Q: The target is universal stress protein C from Salmonella typhimurium: MSYTHILVAVAVTPESHQLLAKAVSIARPVQAKVSLITLASDPELYNQFAAPMMEDLRAVMHEETENFLKMLGEKADYPIEQTFIASGELSQHILAVCRKHHVDLVICGNHNHSFFSRASCSAKSVVSASQVDVLLVPLAGD

The starting design is a 63-residue minibinder: SFYPSIYLLNKALQAYAKGNITPEQQKMIDKFWEKFKKRGAKDKKLVIDILAKYALEEEKANQ

Co-folded model of the target and the binder:
Amino acid sequence: MSYTHILVAVAVTPESHQLLAKAVSIARPVQAKVSLITLASDPELYNQFAAPMMEDLRAVMHEETENFLKMLGEKADYPIEQTFIASGELSQHILAVCRKHHVDLVICGNHNHSFFSRASCSAKSVVSASQVDVLLVPLAGD
Amino acid sequence: SFYPSIYLLNKALQAYAKGNITPEQQKMIDKFWEKFKKRGAKDKKLVIDILAKYALEEEKANQ
Repeated sequence: MSYTHILVAVAVTPESHQLLAKAVSIARPVQAKVSLITLASDPELYNQFAAPMMEDLRAVMHEETENFLKMLGEKADYPIEQTFIASGELSQHILAVCRKHHVDLVICGNHNHSFFSRASCSAKSVVSASQVDVLLVPLAGD
Repeated sequence: SFYPSIYLLNKALQAYAKGNITPEQQKMIDKFWEKFKKRGAKDKKLVIDILAKYALEEEKANQ
């Protein structure tokens, strides 16, 4: 059986185009759907502002994150089915997306002690809590 | 190569906090500030100083 829907967990970094390109190389031969998920900015940052400024910052950062995902997808030369912007725990949001949107493969990058290290921990949680396959991809720049 | 605008902004904010910002990085901060200005924000220095402090703390945490 071939994959039907691949979810790519990306960071807002230059290396994310490599991760998406790998995902597309898997999706294209079988015409799988490809979706993106990323974390918004740290919730702790928002708590440093008074409520009106906190909401303005959240809105601006959400827009910038949306723009990043749009630009990333445009460079992929493959349709992006849907994009997701999570706050809080990434693994819980990945699991929710996998259930709701019938994702059968999650692709994450692999870094030593950065966002990639947290992504590895999230991948174990996803596999343990569901039967979705997880692929960890080494990214240049580690 | 591809560098996301929000990634480059974070680097510009780090440079701002360190006092070694380039003119190109200052332009990135100014362009980002326009988004707050559109929402009625008036205190540019306050907003940028808070974001820069956070960007520097994030850099230290990722070292």

How does it sit on the target?

A: Its opening loop and first helix lay Phe2, Tyr3, Pro4, Ile6 and Tyr7 across a largely nonpolar patch that includes target Val12, Pro14, Met61, Phe68 and Met71. The second helix sets Phe32 and Phe36 around target Val60, while its Lys35 and Arg39 form salt bridges to target Glu64 and Glu63. The third helix covers target residues from Asp42 to Leu57. All structures and changes in binding here are computed, and none is confirmed by measurement.

Q: Call the best design so far the template. Suppose the binder gets serine in place of Pro4 and leucine in place of Ile6. Is that an upgrade?

A: No, a predicted downgrade. Pro4 normally rests on target Val12, Thr13, Pro14 and Phe68, and Ile6 on target Val12, Met61 and Glu64. The variant has no reliable pose, so its new contacts are unknown.

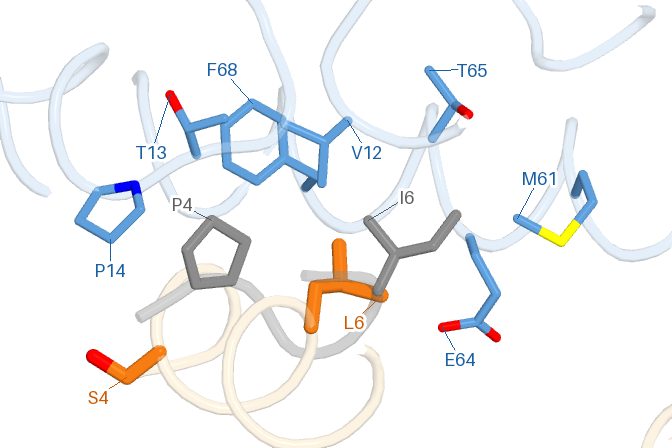
Serine in place of Pro4 and leucine in place of Ile6, with old side chains gray, new ones orange, and target residues including Val12 and Phe68 blue. In every panel, a dashed line is a polar contact in that particular model; the description keeps to bonds found in a majority of the models.

Q: Does arginine in place of Phe2, with glycine in place of Pro4, make a poorer binder?

A: Yes, it is predicted to be poorer, and its placement is uncertain. Phe2 lies against target Met71 and Lys75. Arginine may be unwelcome beside that lysine, and glycine may loosen the loop.

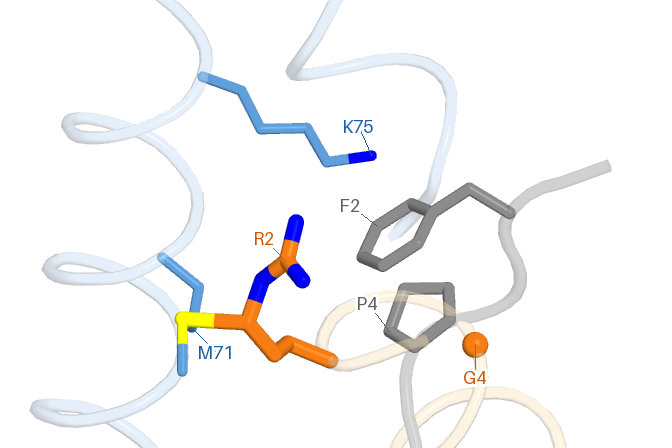
Arginine in place of Phe2 and glycine in place of Pro4, with target Met71 and Lys75 and the old binder overlaid on the new pose.

Q: I need to at least match the template. Does combining tyrosine in place of Phe2, serine in place of Pro4, leucine in place of Ile6 and lysine in place of Ala61 clear that bar?

A: No, it is expected to fall short. Three residues on the nonpolar patch change at once, whereas Ala61 has no lasting contact. Without a dependable pose, the cause stays open.

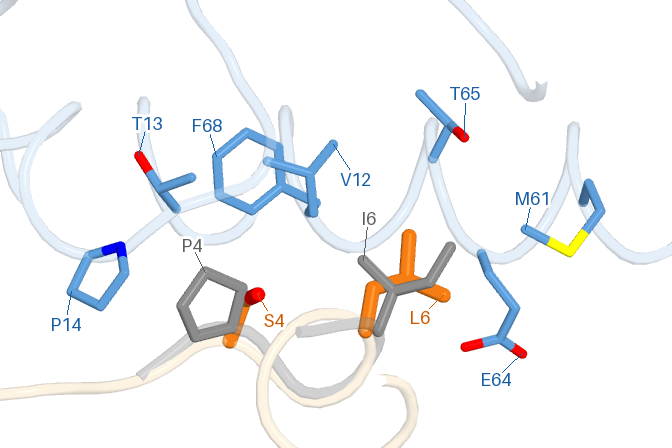
Serine in place of Pro4 and leucine in place of Ile6, with target Val12, Met61 and Phe68.

Q: Would serine in place of Pro4 alone be an upgrade?

A: No, more of a wash in the prediction, so the template stays. Serine only grazes target Pro14, but binder Tyr3 moves from that proline to target His17 and Met71, hydrogen-bonding to the histidine. That may offset the lost packing.

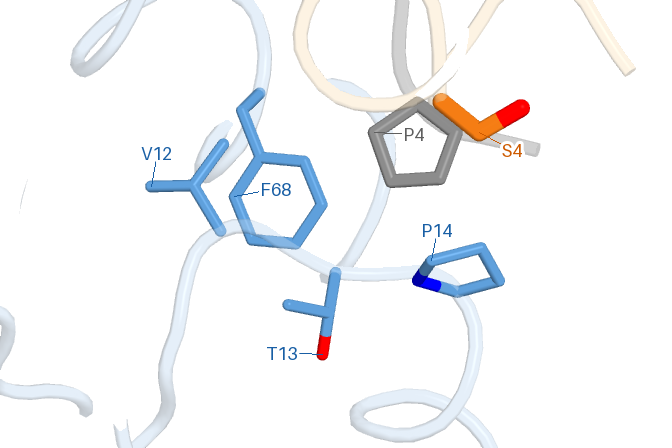
Serine in place of Pro4, with target Val12, Thr13, Pro14 and Phe68.

Q: Is binding poorer with phenylalanine in place of Tyr3, tyrosine in place of Pro4, leucine in place of Arg39 and threonine in place of Ile50?

A: Yes, far poorer by prediction, with no trustworthy pose. The loop over target Pro14 changes, leucine cannot keep the salt bridge to target Glu63, and threonine offers target Phe49 less nonpolar surface. Any of these could contribute.

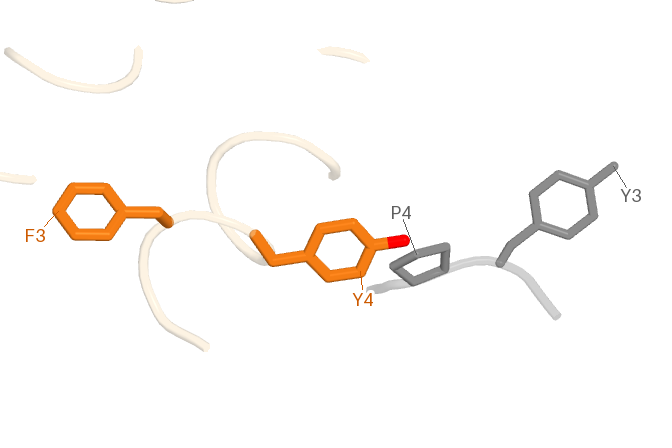
Phenylalanine in place of Tyr3 and tyrosine in place of Pro4, with the old binder overlaid on the new pose.

Q: Does serine in place of Pro4, with proline in place of Ile21, keep up with the template?

A: No, its computed binding falls short, and its pose is unresolved. Ile21 sits in a loop without steady target contact. Since the serine alone is tolerated, proline's restricted backbone may disturb the binder's fold.

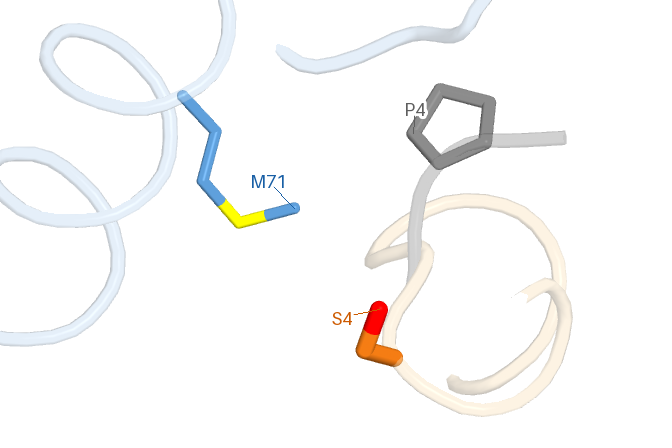
Serine in place of Pro4, with target Met71 and the old binder overlaid on the new pose.

Q: Suppose a round brings leucine in place of Gln14 and alanine in place of Val47. An upgrade?

A: Yes, a predicted upgrade, and both enter the template. Position 14, in the first helix, has no steady contact either way, and Ala47 touches target Met53 as valine does. But the pose shifts: binder Leu9 reaches target Met61, Arg39 adds target Ala59, and Ile50 trades target Phe49 for Met54. The smaller alanine may let the third helix settle differently, though neither substitution is tested alone.

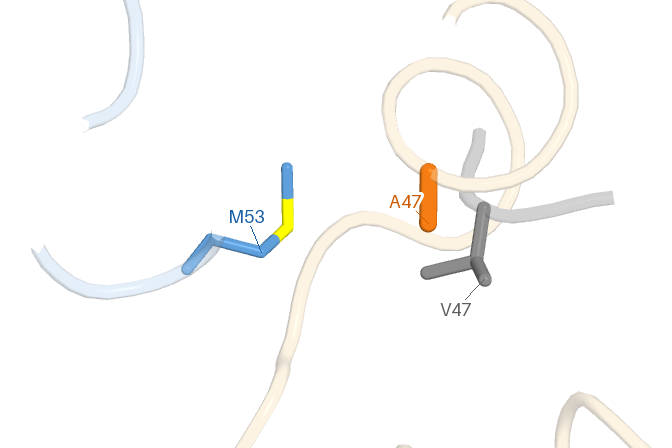
Alanine in place of Val47, with target Met53.

Q: Is the variant with asparagine in place of Lys53 poorer than this new template?

A: No, it is modelled as equivalent and is not kept. Either side chain leans from the third helix onto target Tyr46, suggesting that the charge matters little.

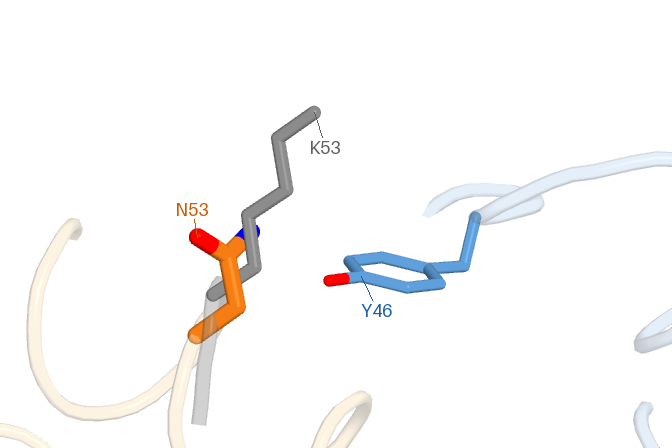
Asparagine in place of Lys53, with target Tyr46.

Q: Does glutamate in place of Leu46, with lysine in place of Asn62, clear the bar?

A: No, the prediction falls short. Glu46 still meets target Met53, but puts a charge against a nonpolar side chain. Lys62 loses asparagine's hydrogen bond to the backbone of target Ser114, and binder Glu58 loses its salt bridge to target Arg118.

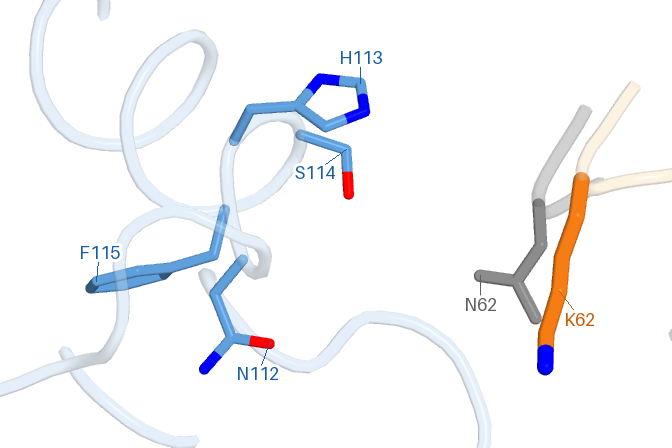
Lysine in place of Asn62, with target His113, Ser114 and Phe115.

Q: Would histidine in place of both Ala61 and Asn62 be an upgrade?

A: No, the prediction is probably a downgrade. His61 gains contact with target Arg118, and His62 hydrogen-bonds to the target backbone at Ser117 and Arg118 as well as Ser114. Losses elsewhere, such as binder Phe2 leaving target His17, may outweigh those gains.

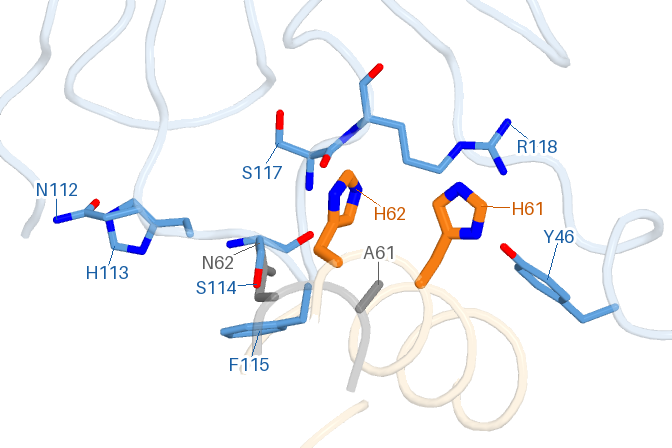
Histidine in place of Ala61 and Asn62, with target Ser114, Ser117 and Arg118.

Q: On the current template, does serine in place of Pro4 make a poorer binder?

A: No, an equivalent one by prediction, and the template is unchanged. Serine keeps target Phe68 but gives up Thr13 and Pro14. Perhaps in compensation, binder Phe2 gains target Pro14 and Phe68, and Ser5 hydrogen-bonds to target Glu64.

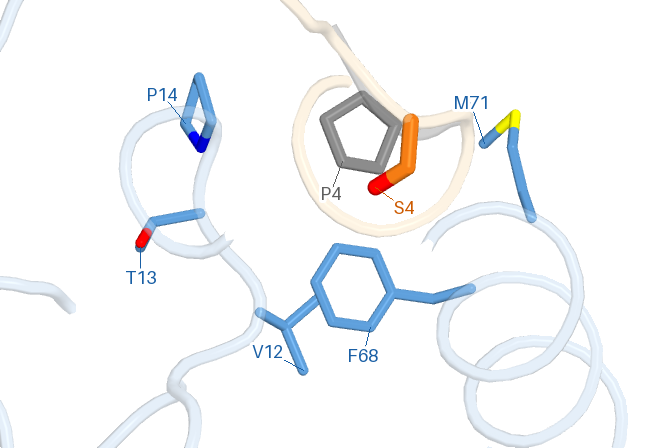
Serine in place of Pro4, with target Thr13, Pro14 and Phe68.

Q: Take phenylalanine in place of Pro4, isoleucine in place of Leu46, valine in place of Glu58 and glutamine in place of Asn62. Does that match the template?

A: No, it is predicted to fall far short, with no credible placement. Valine cannot form the salt bridge to target Arg118, and phenylalanine may crowd the loop. The contacts with target Met53 and Ser114 could suffer too.

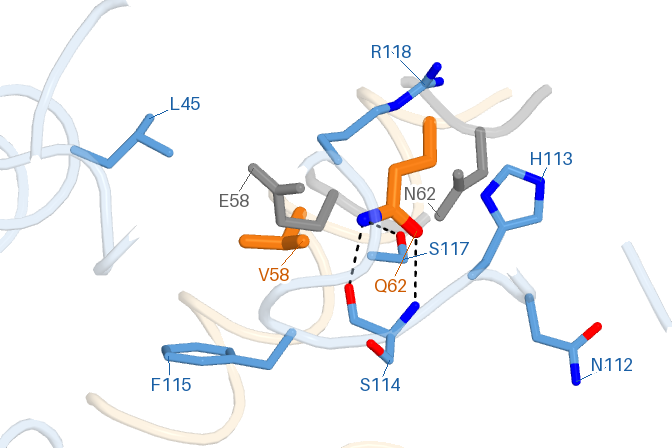
Valine in place of Glu58 and glutamine in place of Asn62, with target Ser114 and Arg118.

Q: How about isoleucine in place of Pro4, valine in place of Tyr7, leucine in place of Asp43 and threonine in place of Glu58? An upgrade?

A: No, a large computed downgrade, and the pose is unclear. Asp43 only brushes target Met53, but the Tyr7 ring on target Thr13 and Pro14 is gone, as is the charge facing target Arg118. The blame cannot be divided among the four.

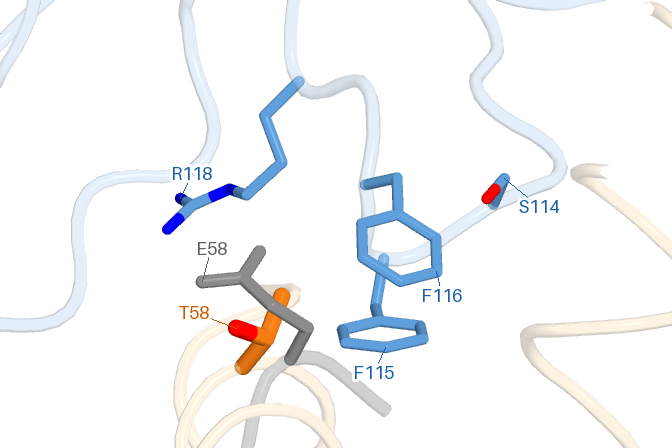
Threonine in place of Glu58, with target Ser114 and Arg118.

Q: Is binding poorer with serine in place of Pro4, leucine in place of Ile6, glutamine in place of Lys11 and asparagine in place of Lys53?

A: No, it is predicted to be better, and all four join the template. Leu6 keeps target Val12 and Glu64 while exchanging Met61 for Thr65 and Phe68. Ser4 retains target Phe68, Asn53 stays on target Tyr46, and position 11 still has no steady partner. Binder Phe2 adds a backbone hydrogen bond to target Pro14 and packing on Phe68 and Leu72.

The same Ser4 and Leu6 pair fares worse on the starting design, so its effect seems to depend on the shifted pose or the accompanying substitutions.

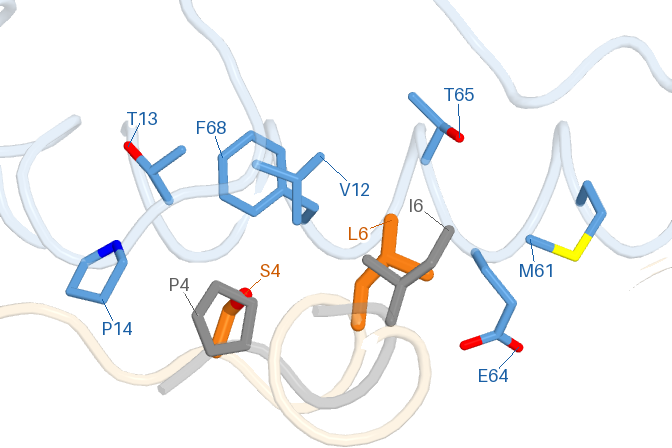
Serine in place of Pro4 and leucine in place of Ile6, with target Val12, Glu64, Thr65 and Phe68.

Q: Does histidine in place of Leu6 clear the new bar?

A: No, its predicted binding falls far short, and no firm pose emerges. Leucine nestles among target Val12, Glu64, Thr65 and Phe68, where a flat, polar ring probably fits badly.

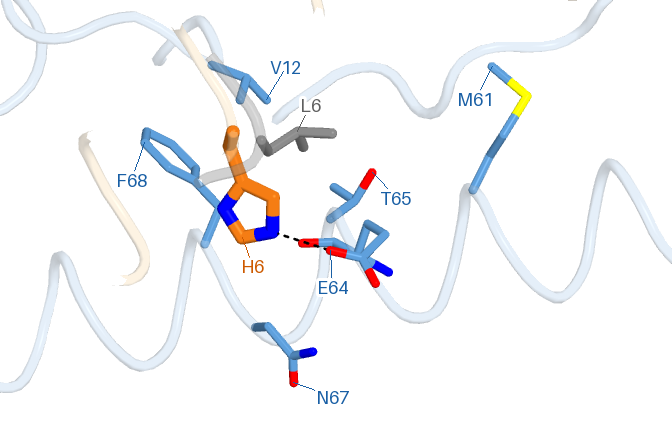
Histidine in place of Leu6, with target Val12, Glu64, Thr65 and Phe68.

Q: Suppose the binder has glutamine in place of Ser1, tyrosine in place of both Phe2 and Lys31, and valine in place of Ala47. An upgrade?

A: No, a large predicted downgrade, without a reliable pose. Ser1 and Lys31 have little or no target contact. Phe2, however, sits among target His17, Phe68, Met71, Leu72 and Lys75, where an added hydroxyl may not fit, and Val47 might undo the earlier shift. Neither explanation is isolated.

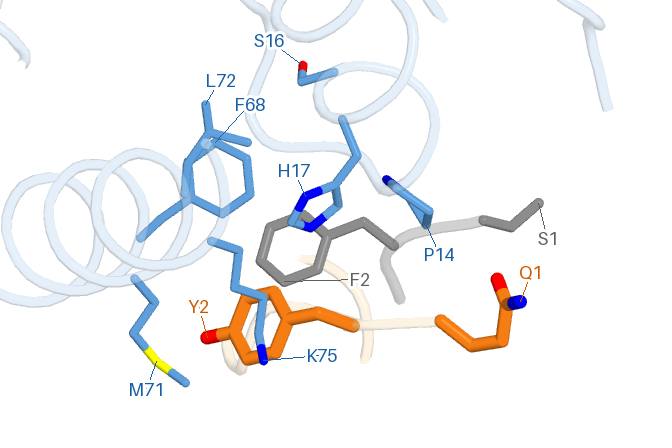
Glutamine in place of Ser1 and tyrosine in place of Phe2, with target Pro14, His17, Phe68 and Met71.

Q: Does phenylalanine in place of Leu9 make a poorer binder?

A: No, a better one by prediction, and it becomes the template. Leu9 has no steady contact at this stage, whereas the larger ring reaches from the first helix to target Met61. Aromatic rings pack well against methionine, which may explain the gain. Binder Phe36 also picks up that methionine, although Phe2 loses its backbone hydrogen bond.

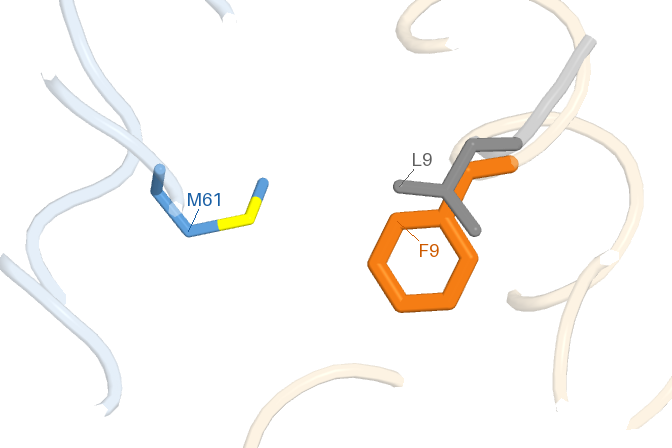
Phenylalanine in place of Leu9, with target Met61.

Q: Which design is best overall?

A: That last one, which is predicted to bind far better than the start. It carries Ser4, Leu6, Phe9, Gln11, Leu14, Ala47 and Asn53: SFYSSLYLFNQALLAYAKGNITPEQQKMIDKFWEKFKKRGAKDKKLAIDILANYALEEEKANQ

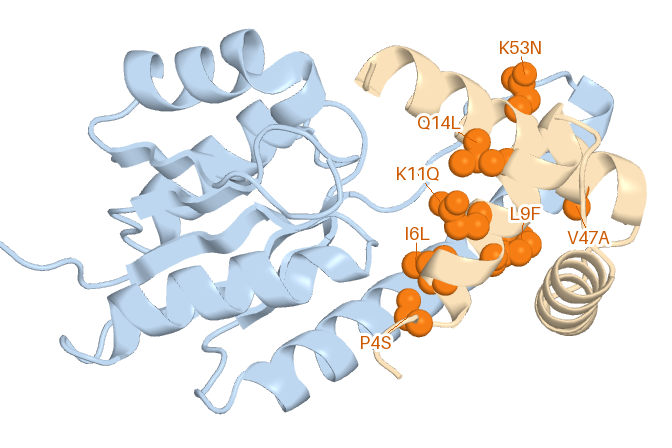
The final complex, with the target pale blue, the binder pale orange, and side chains that differ from the start as orange spheres.

Q: So what does this target want from a binder?

A: The predictions favor a nonpolar center with charges at its edge. Binder Phe2 lies against target Phe68, Met71 and Leu72, Leu6 against target Val12 and Thr65, Tyr7 over target Pro14, and Phe9 and Phe36 around target Met61. On the third helix, nonpolar Leu46 and small Ala47 cover target Met53, while Ile50 meets target Met54 and Tyr54 hydrogen-bonds to the backbone of target Asp42. Lys35 and Arg39 supply positive partners for target Glu64 and Glu63. Binder position 4 accepts proline or serine, and position 53 lysine or asparagine.

The clearest thing to avoid is histidine at binder position 6. From combined substitutions only, the predictions also disfavor replacing Phe2, Glu58 or Asn62, or putting bulk at position 4, proline at 21 or a negative charge at 46.